# Designing a minibinder for a Saccharomonospora response regulator

The target is a Saccharomonospora response regulator with a CheY-like receiver domain and a winged-helix DNA-binding domain.

Target sequence, possibly a single domain: MVATRVLALENDPGAALALRLTFERAGYEVVLSFDGQSGPRLAGEQRPDLVVVDCELLGADPRPLLDRIRDRADVPMLLLTSPHLAENGYEGADGWLARPFTGEELLAEVEALLHPAGSDRG

Starting binder: SEEEEEEAEFLRGLAPYVLYLNERGEDASREIREMYPSAAALRRLIEEFRRVRRRRPPPFSSFSDEQLDFVIAEAEKALAEVEAEEQ

Predicted structure:
Amino acid sequence: MVATRVLALENDPGAALALRLTFERAGYEVVLSFDGQSGPRLAGEQRPDLVVVDCELLGADPRPLLDRIRDRADVPMLLLTSPHLAENGYEGADGWLARPFTGEELLAEVEALLHPAGSDRG
Amino acid sequence: SEEEEEEAEFLRGLAPYVLYLNERGEDASREIREMYPSAAALRRLIEEFRRVRRRRPPPFSSFSDEQLDFVIAEAEKALAEVEAEEQ
Repeated sequence: MVATRVLALENDPGAALALRLTFERAGYEVVLSFDGQSGPRLAGEQRPDLVVVDCELLGADPRPLLDRIRDRADVPMLLLTSPHLAENGYEGADGWLARPFTGEELLAEVEALLHPAGSDRG
Repeated sequence: SEEEEEEAEFLRGLAPYVLYLNERGEDASREIREMYPSAAALRRLIEEFRRVRRRRPPPFSSFSDEQLDFVIAEAEKALAEVEAEEQ
């Protein structure tokens, strides 16, 4: 069995630890980058099943970075946002999750993105 | 100061992260170098952790001396590697 791989772009070590604990305890493999500009390269090289991008790493506009990642990898992208950024940064990702959130909420959103059709009967 | 409080918050997250990397057998000094790519920044980081080690402010009261000494040692290893590359 090959573990599902998550590429996480995060520049704060406390947040990075929280992500790794949440994902690795759930059985995911995590590739972490503290430099968001390495994200597109890592997305192509590491072949993740999903990319998580912390918008606080991105500053004012995440769209150019998200576009570059999309150019390298055809996988779901989840944007971690704050209340102040959620209104403006959402459209460049497949999903988003605004802080504050729990590990359970993070995992639920990731599962929904990895398995977008639960049933043809909605 | 506000700058000292921001550094303390960042160090509060960094120490547990370094210890986690060690538990997994991963190279913590490499991760520290990516966060602090200059020798000057690493020297300041080391000095702050030495101060934390001595004074043991509340976020760090749950860490043992050995755990904090390990974090300092990994930062010192990172500094040595950066200084070798800057020659």

Every structure and binding outcome here is predicted by computer rather than measured.

## Round 1

Q: What happens on changing the binder's phenylalanine 10 to glutamate in helix 1 and phenylalanine 70 to tyrosine in helix 4?

A: The pair is predicted to be tolerated, with little change, and the starting design remains the current lead. Phe10 rests against the target's Pro13, while Phe70 makes no lasting contact. The variant cannot be placed reliably, so its contacts offer no explanation.

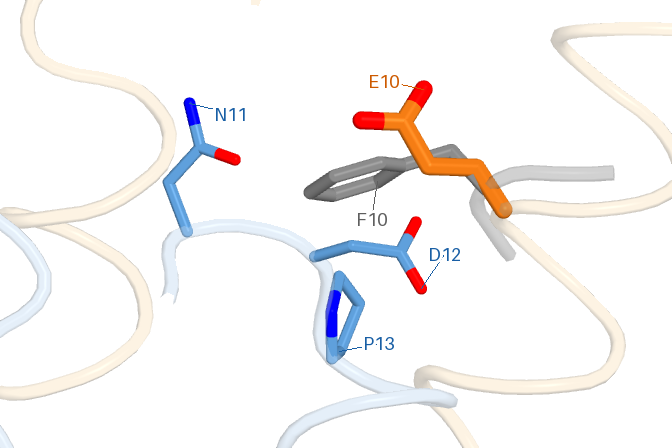
Phenylalanine 10 to glutamate, with the old side chain gray, the new one orange and target Asn11, Asp12 and Pro13 blue. In every panel, a dashed line is a polar contact in that particular model; the text goes by what most predictions agree on, which may be fewer bonds.

## Round 2

Q: What about phenylalanine 10 to arginine with proline 16 to leucine, both in helix 1?

A: Predicted binding is far stronger, and this becomes the current lead. Arg10 keeps the contact with target Pro13, adding a hydrogen bond to the backbone of target Asn11 and a salt bridge to target Asp12. Leu16, like the proline, only grazes target Leu17, and binder Tyr17 loses touch with target Ala16. Arginine plausibly suits this polar, acidic loop, but removing a proline may also steady the helix.

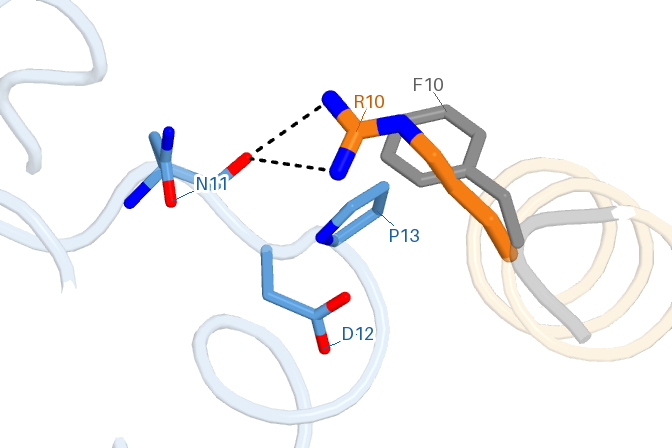
Phenylalanine 10 to arginine, beside target Asn11, Asp12 and Pro13.

## Round 3

Q: Further along helix 1, how do tyrosine 17 to tryptophan and tyrosine 20 to arginine fare?

A: They are expected to reduce affinity sharply. In the current lead, Tyr17 lies against the target's Leu17, Arg20 and Phe34. Tyr20 covers the target's Leu17, Arg20 and Leu21 and hydrogen-bonds to its Glu24. No dependable pose emerges, though a bulkier ring and a positive charge near target Arg20 could both interfere.

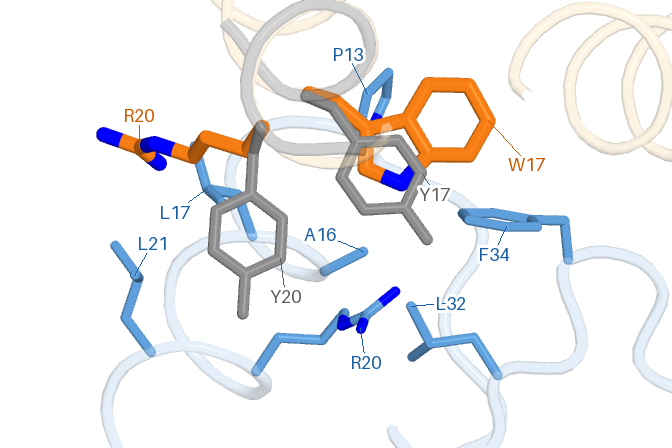
Tyrosine 17 to tryptophan and tyrosine 20 to arginine, overlaid on the earlier pose near target Leu17, Arg20, Leu21 and Phe34.

## Round 4

Q: What follows from glutamate 26 to alanine in a loop and glutamate 31 to lysine in helix 2?

A: These replacements are predicted to be very damaging. Binder Glu26 forms a salt bridge with target Arg20, which alanine cannot do, while Glu31 only brushes target Phe34. Losing the bridge is a plausible cause, but the variant's placement is uncertain and lysine may contribute.

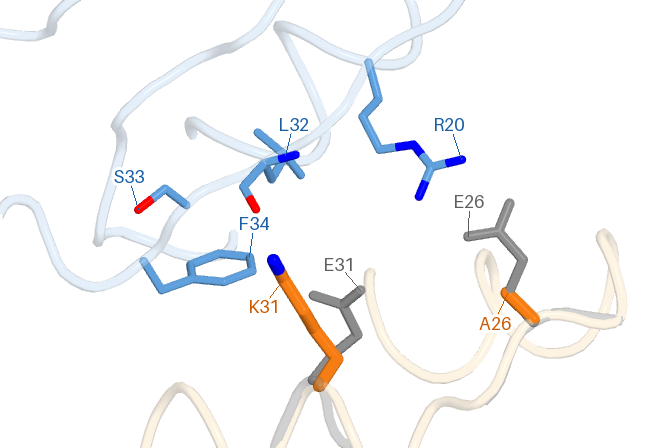
Glutamate 26 to alanine and glutamate 31 to lysine, overlaid on the earlier pose near target Arg20 and Phe34.

## Round 5

Q: Suppose we change tyrosine 17 to aspartate and tyrosine 20 to lysine?

A: The variant is predicted to bind far more weakly. It has no convincing pose. Both rings give way to charged groups, which probably cannot provide the broad cover that the target's Leu17, Leu21 and Phe34 had.

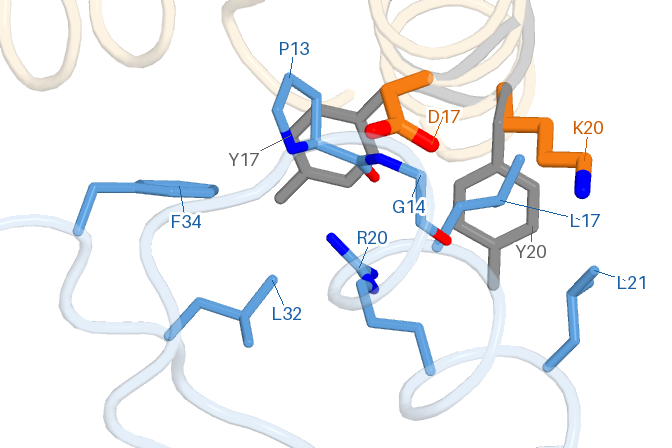
Tyrosine 17 to aspartate and tyrosine 20 to lysine, overlaid on the earlier pose near target Leu17, Arg20, Leu21 and Phe34.

## Round 6

Q: What does methionine 35 to glutamate, in helix 2, do alone?

A: It is predicted to destabilize the complex severely. Met35 nestles against the target's Pro13 and Phe34, whereas the variant finds no reliable fit. This single replacement accounts for the loss, probably because burying a carboxylate against two nonpolar rings costs it its water without offering a partner.

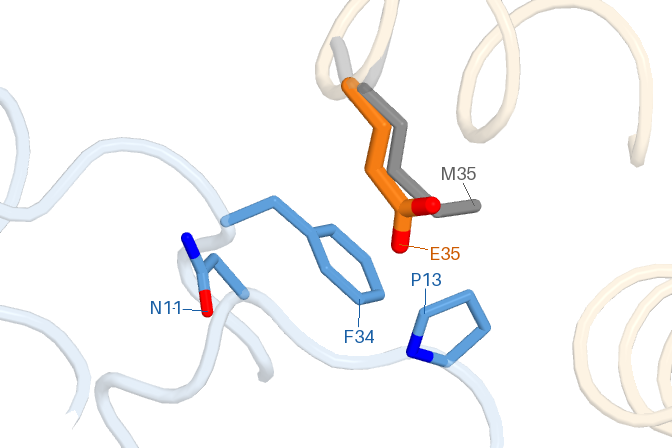
Methionine 35 to glutamate, overlaid on the earlier pose near target Pro13 and Phe34.

## Round 7

Q: How does tyrosine 17 to tryptophan fare with glutamate 34 to glutamine in helix 2?

A: Predicted binding is weaker. Trp17 keeps the target's Leu17 and Arg20 and reaches its Ala16 and Leu32, but loses its Phe34. Binder Gln34 skims that phenylalanine much as glutamate did. The larger ring may fit less well despite its new neighbours, though the two replacements are not separated.

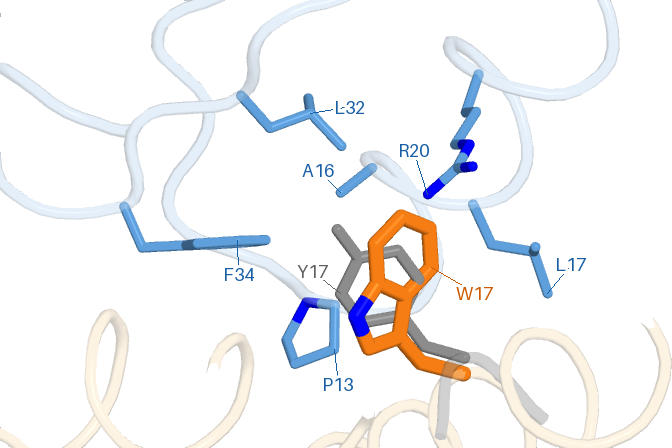
Tyrosine 17 to tryptophan, among target Ala16, Leu17, Arg20, Leu32 and Phe34.

## Round 8

Q: What comes of arginine 10 to valine with tyrosine 20 to arginine?

A: A steep drop in affinity is expected. The pose is unresolved, but valine cannot reproduce Arg10's bonds to target Asn11 and Asp12. Arginine at binder position 20 again removes a ring from the target's leucines, so either replacement could be responsible.

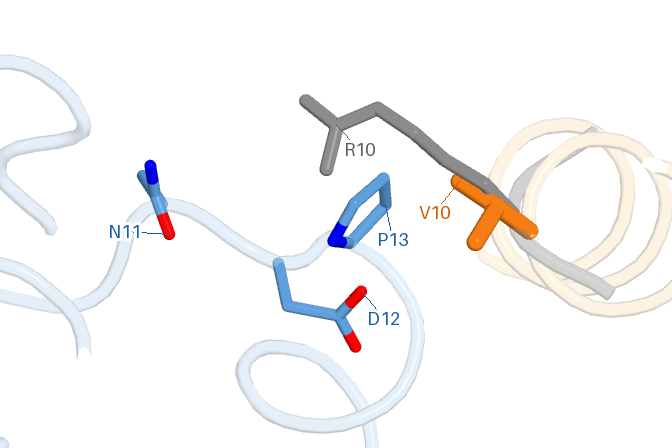
Arginine 10 to valine, overlaid on the earlier pose near target Asn11, Asp12 and Pro13.

## Round 9

Q: What about leucine 14 to isoleucine in helix 1, with glutamate 34 to methionine?

A: This design is predicted to bind more weakly. Ile14 touches target Pro13 just as leucine does, while Met34 loses glutamate's faint contact with target Phe34. These small differences do little to explain the result.

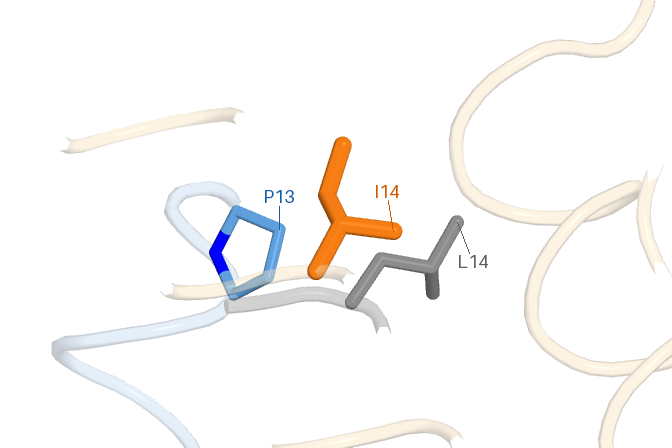
Leucine 14 to isoleucine, beside target Pro13.

## Round 10

Q: What if we change arginine 10 to leucine and tyrosine 17 to methionine?

A: The combination is predicted to be highly damaging. No trustworthy pose is found. Leucine cannot form arginine's polar bonds to the target loop, and flexible methionine may be a poor substitute for a flat ring against the target's Leu17, Arg20 and Phe34.

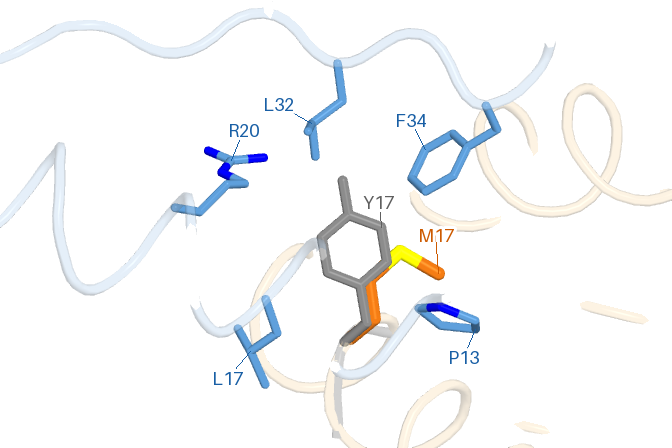
Tyrosine 17 to methionine, overlaid on the earlier pose near target Leu17, Arg20 and Phe34.

## Round 11

Q: And tyrosine 17 to methionine with arginine 24 to asparagine, also in helix 1?

A: Predicted binding is much weaker. Binder Arg24 forms a salt bridge with target Glu24, although it sits near the like charge of target Arg20. Neutral asparagine removes both attraction and repulsion. The variant cannot be positioned with confidence, and Met17 is a suspect shared with the previous round.

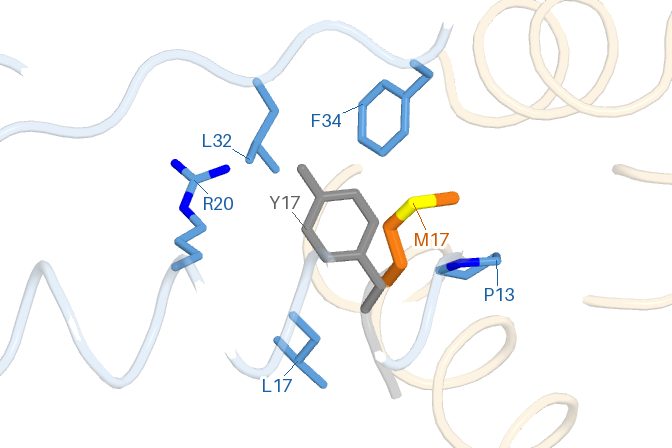
Tyrosine 17 to methionine, near target Pro13, Leu17, Arg20 and Phe34.

## Round 12

Q: How does glutamate 34 to glutamine fare alongside proline 59 to leucine, in a loop?

A: The pair is expected to enhance affinity and becomes the current lead. Binder Gln34 now settles against target Phe34, perhaps because a neutral amide lies beside a ring more easily than a carboxylate does. Neither residue at position 59 holds a contact with the target. Since Gln34 made only a glancing contact in round 7, its benefit may depend on context, and Leu59 could act indirectly.

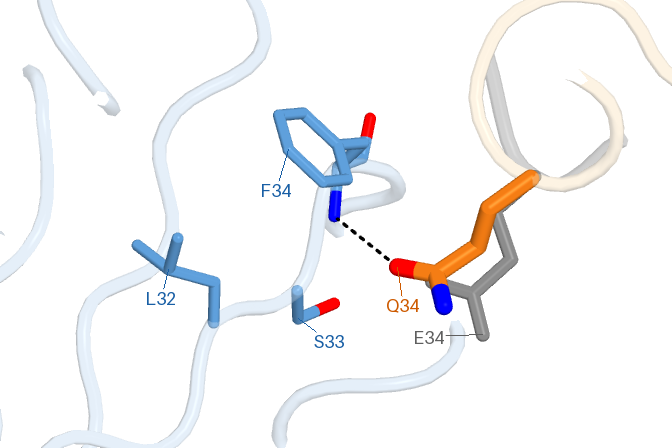
Glutamate 34 to glutamine, near target Leu32, Ser33 and Phe34.

## Round 13

Q: What follows from arginine 24 to lysine and glutamine 34 to arginine?

A: They are predicted to destabilize the complex. Lys24 loses the salt bridge to target Glu24 yet stays close to target Arg20, apparently keeping the repulsion without the compensation. Binder Arg34 still lies against target Phe34, so the contacts point toward lysine without isolating it.

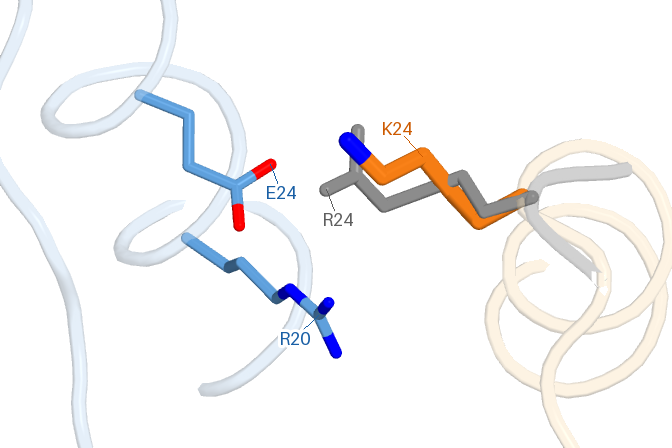
Arginine 24 to lysine, near target Arg20 and Glu24.

## Round 14

Q: What does glutamate 31 to methionine do by itself?

A: The replacement is predicted to be advantageous, and we carry it forward as the current lead. Met31 presses against target Phe34, which glutamate scarcely reached, and binder Tyr17 gains contacts with the target's Pro13 and Ala16. The gain belongs to this one replacement, probably because a flexible nonpolar chain suits the aromatic ring and helps seat the neighbouring helix.

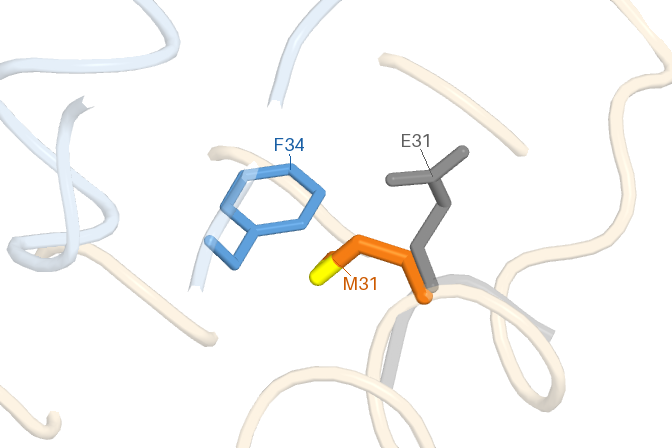
Glutamate 31 to methionine, beside target Phe34.

## Round 15

Q: What about arginine 10 to tyrosine with glutamate 26 to glycine?

A: The variant is predicted to bind much more weakly. In the current lead, Arg10 still engages the target's Asn11 backbone and Pro13, though no longer its Asp12. Tyrosine may not reproduce that fit, and glycine cannot bridge to target Arg20. Without a credible pose, these remain inferences.

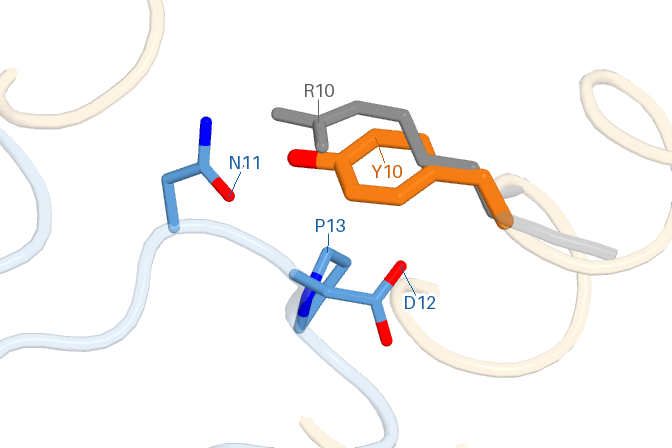
Arginine 10 to tyrosine, overlaid on the earlier pose near target Asn11, Asp12 and Pro13.

## Round 16

Q: Suppose we reverse two charges, changing arginine 10 to glutamate and glutamate 26 to lysine?

A: This is expected to reduce affinity greatly. Placement is unreliable, but on the earlier pose Glu10 would approach target Asp12 and Lys26 would face target Arg20, both like-charge pairings. Glu10 came with little change in round 1, although there it replaced phenylalanine.

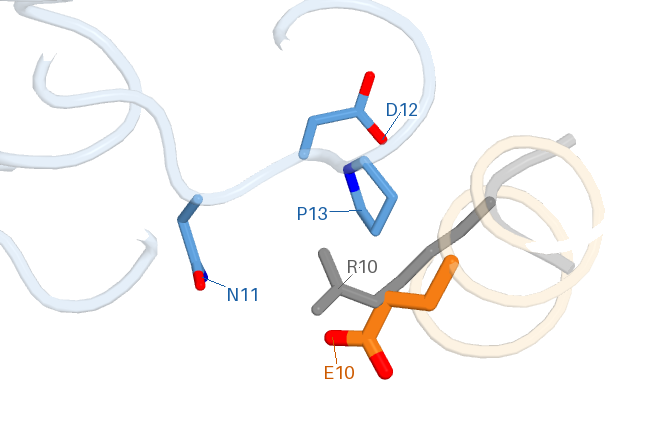
Arginine 10 to glutamate, near target Asn11, Asp12 and Pro13.

## Round 17

Q: How does leucine 14 to isoleucine fare with serine 38 to threonine, in a loop?

A: Predicted binding is weaker. Ile14 retains target Pro13, but binder Tyr17 loses its contact with that proline. Position 38 has no persistent target contact either way. Both Ile14 variants fall behind, hinting that branching close to the backbone suits this helix position less well.

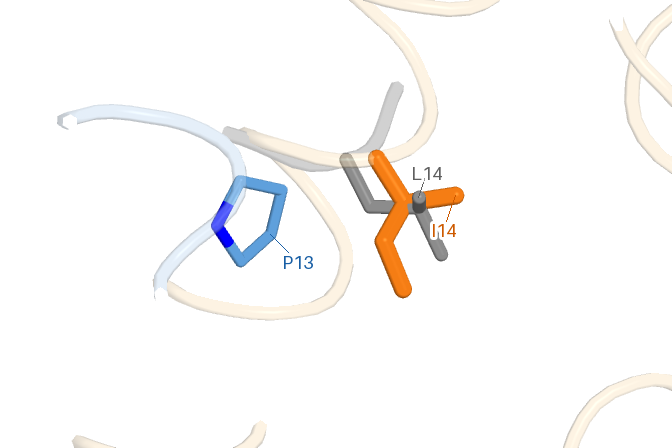
Leucine 14 to isoleucine, next to target Pro13.

## Round 18

Q: What comes of arginine 24 to aspartate with methionine 35 to isoleucine?

A: The pair is predicted to be damaging. The current lead's Arg24 no longer bridges to target Glu24, and aspartate turns its repulsion with target Arg20 into a salt bridge. Ile35 keeps the target's Pro13 and Phe34. These contacts look favorable and do not explain the loss, though isoleucine's shape might matter.

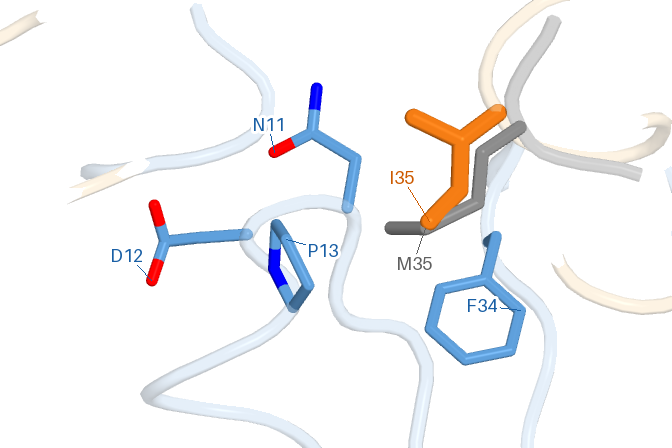
Methionine 35 to isoleucine, beside target Pro13 and Phe34.

## Round 19

Q: What happens with leucine 21 to glutamine in helix 1 and glutamate 26 to glutamine?

A: They are predicted to destabilize the complex substantially. Binder Leu21 has only a marginal contact with target Arg20, whereas Glu26 pairs with its charge. The variant has no secure pose. Even a similarly sized neutral residue may be inadequate at position 26, although losing leucine could also disturb the binder's fold.

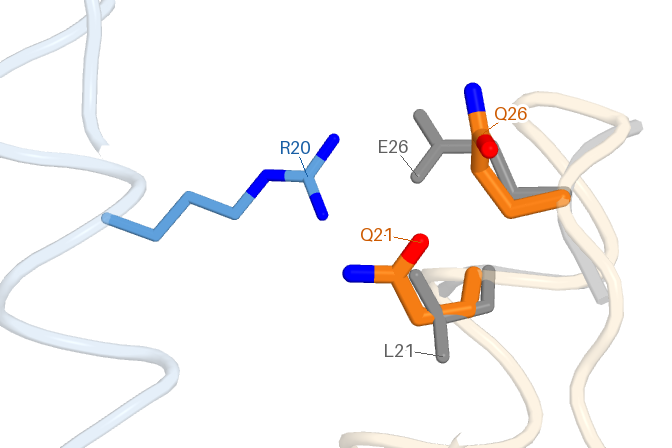
Leucine 21 to glutamine and glutamate 26 to glutamine, overlaid on the earlier pose near target Arg20.

## What the target wants

The best design comes from round 14 and carries Arg10, Leu16, Met31, Gln34 and Leu59. It is predicted to bind far more tightly than the starting design, with a confidently modelled interface.

Final binder: SEEEEEEAERLRGLALYVLYLNERGEDASRMIRQMYPSAAALRRLIEEFRRVRRRRPPLFSSFSDEQLDFVIAEAEKALAEVEAEEQ

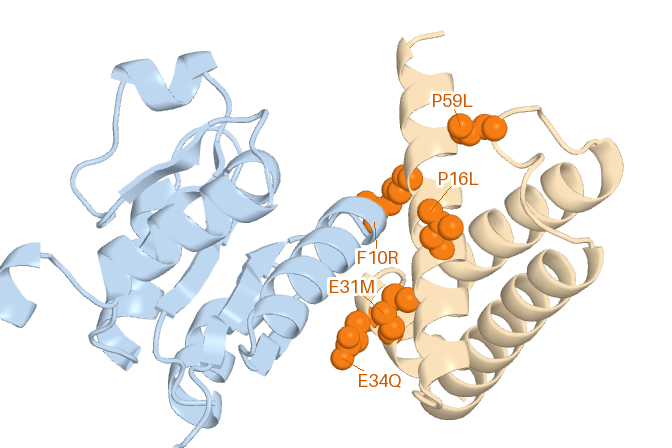
The final complex, with the target pale blue, the binder pale orange and side chains that differ from the start as orange spheres.

The predictions favor close packing across the target's Pro13, Leu17, Leu21 and Phe34. Binder helix 1 supplies Leu14 and the rings of Tyr17 and Tyr20, the latter also hydrogen-bonding to target Glu24. Helix 2 covers target Phe34 with flexible, uncharged Met31, Gln34 and Met35. Around this patch, the predictions favor arginine at binder position 10 for the target's Asn11 backbone, and glutamate at 26 for target Arg20. Arginine at 24 also fares better than the alternatives tried, despite its like-charged neighbour.

The predictions argue against an acid at binder position 35, replacing either interface tyrosine, removing the negative charge at 26, and isoleucine at 14. Only the benefit of Met31 and the cost of Glu35 are isolated, so the other preferences remain inferences from paired replacements.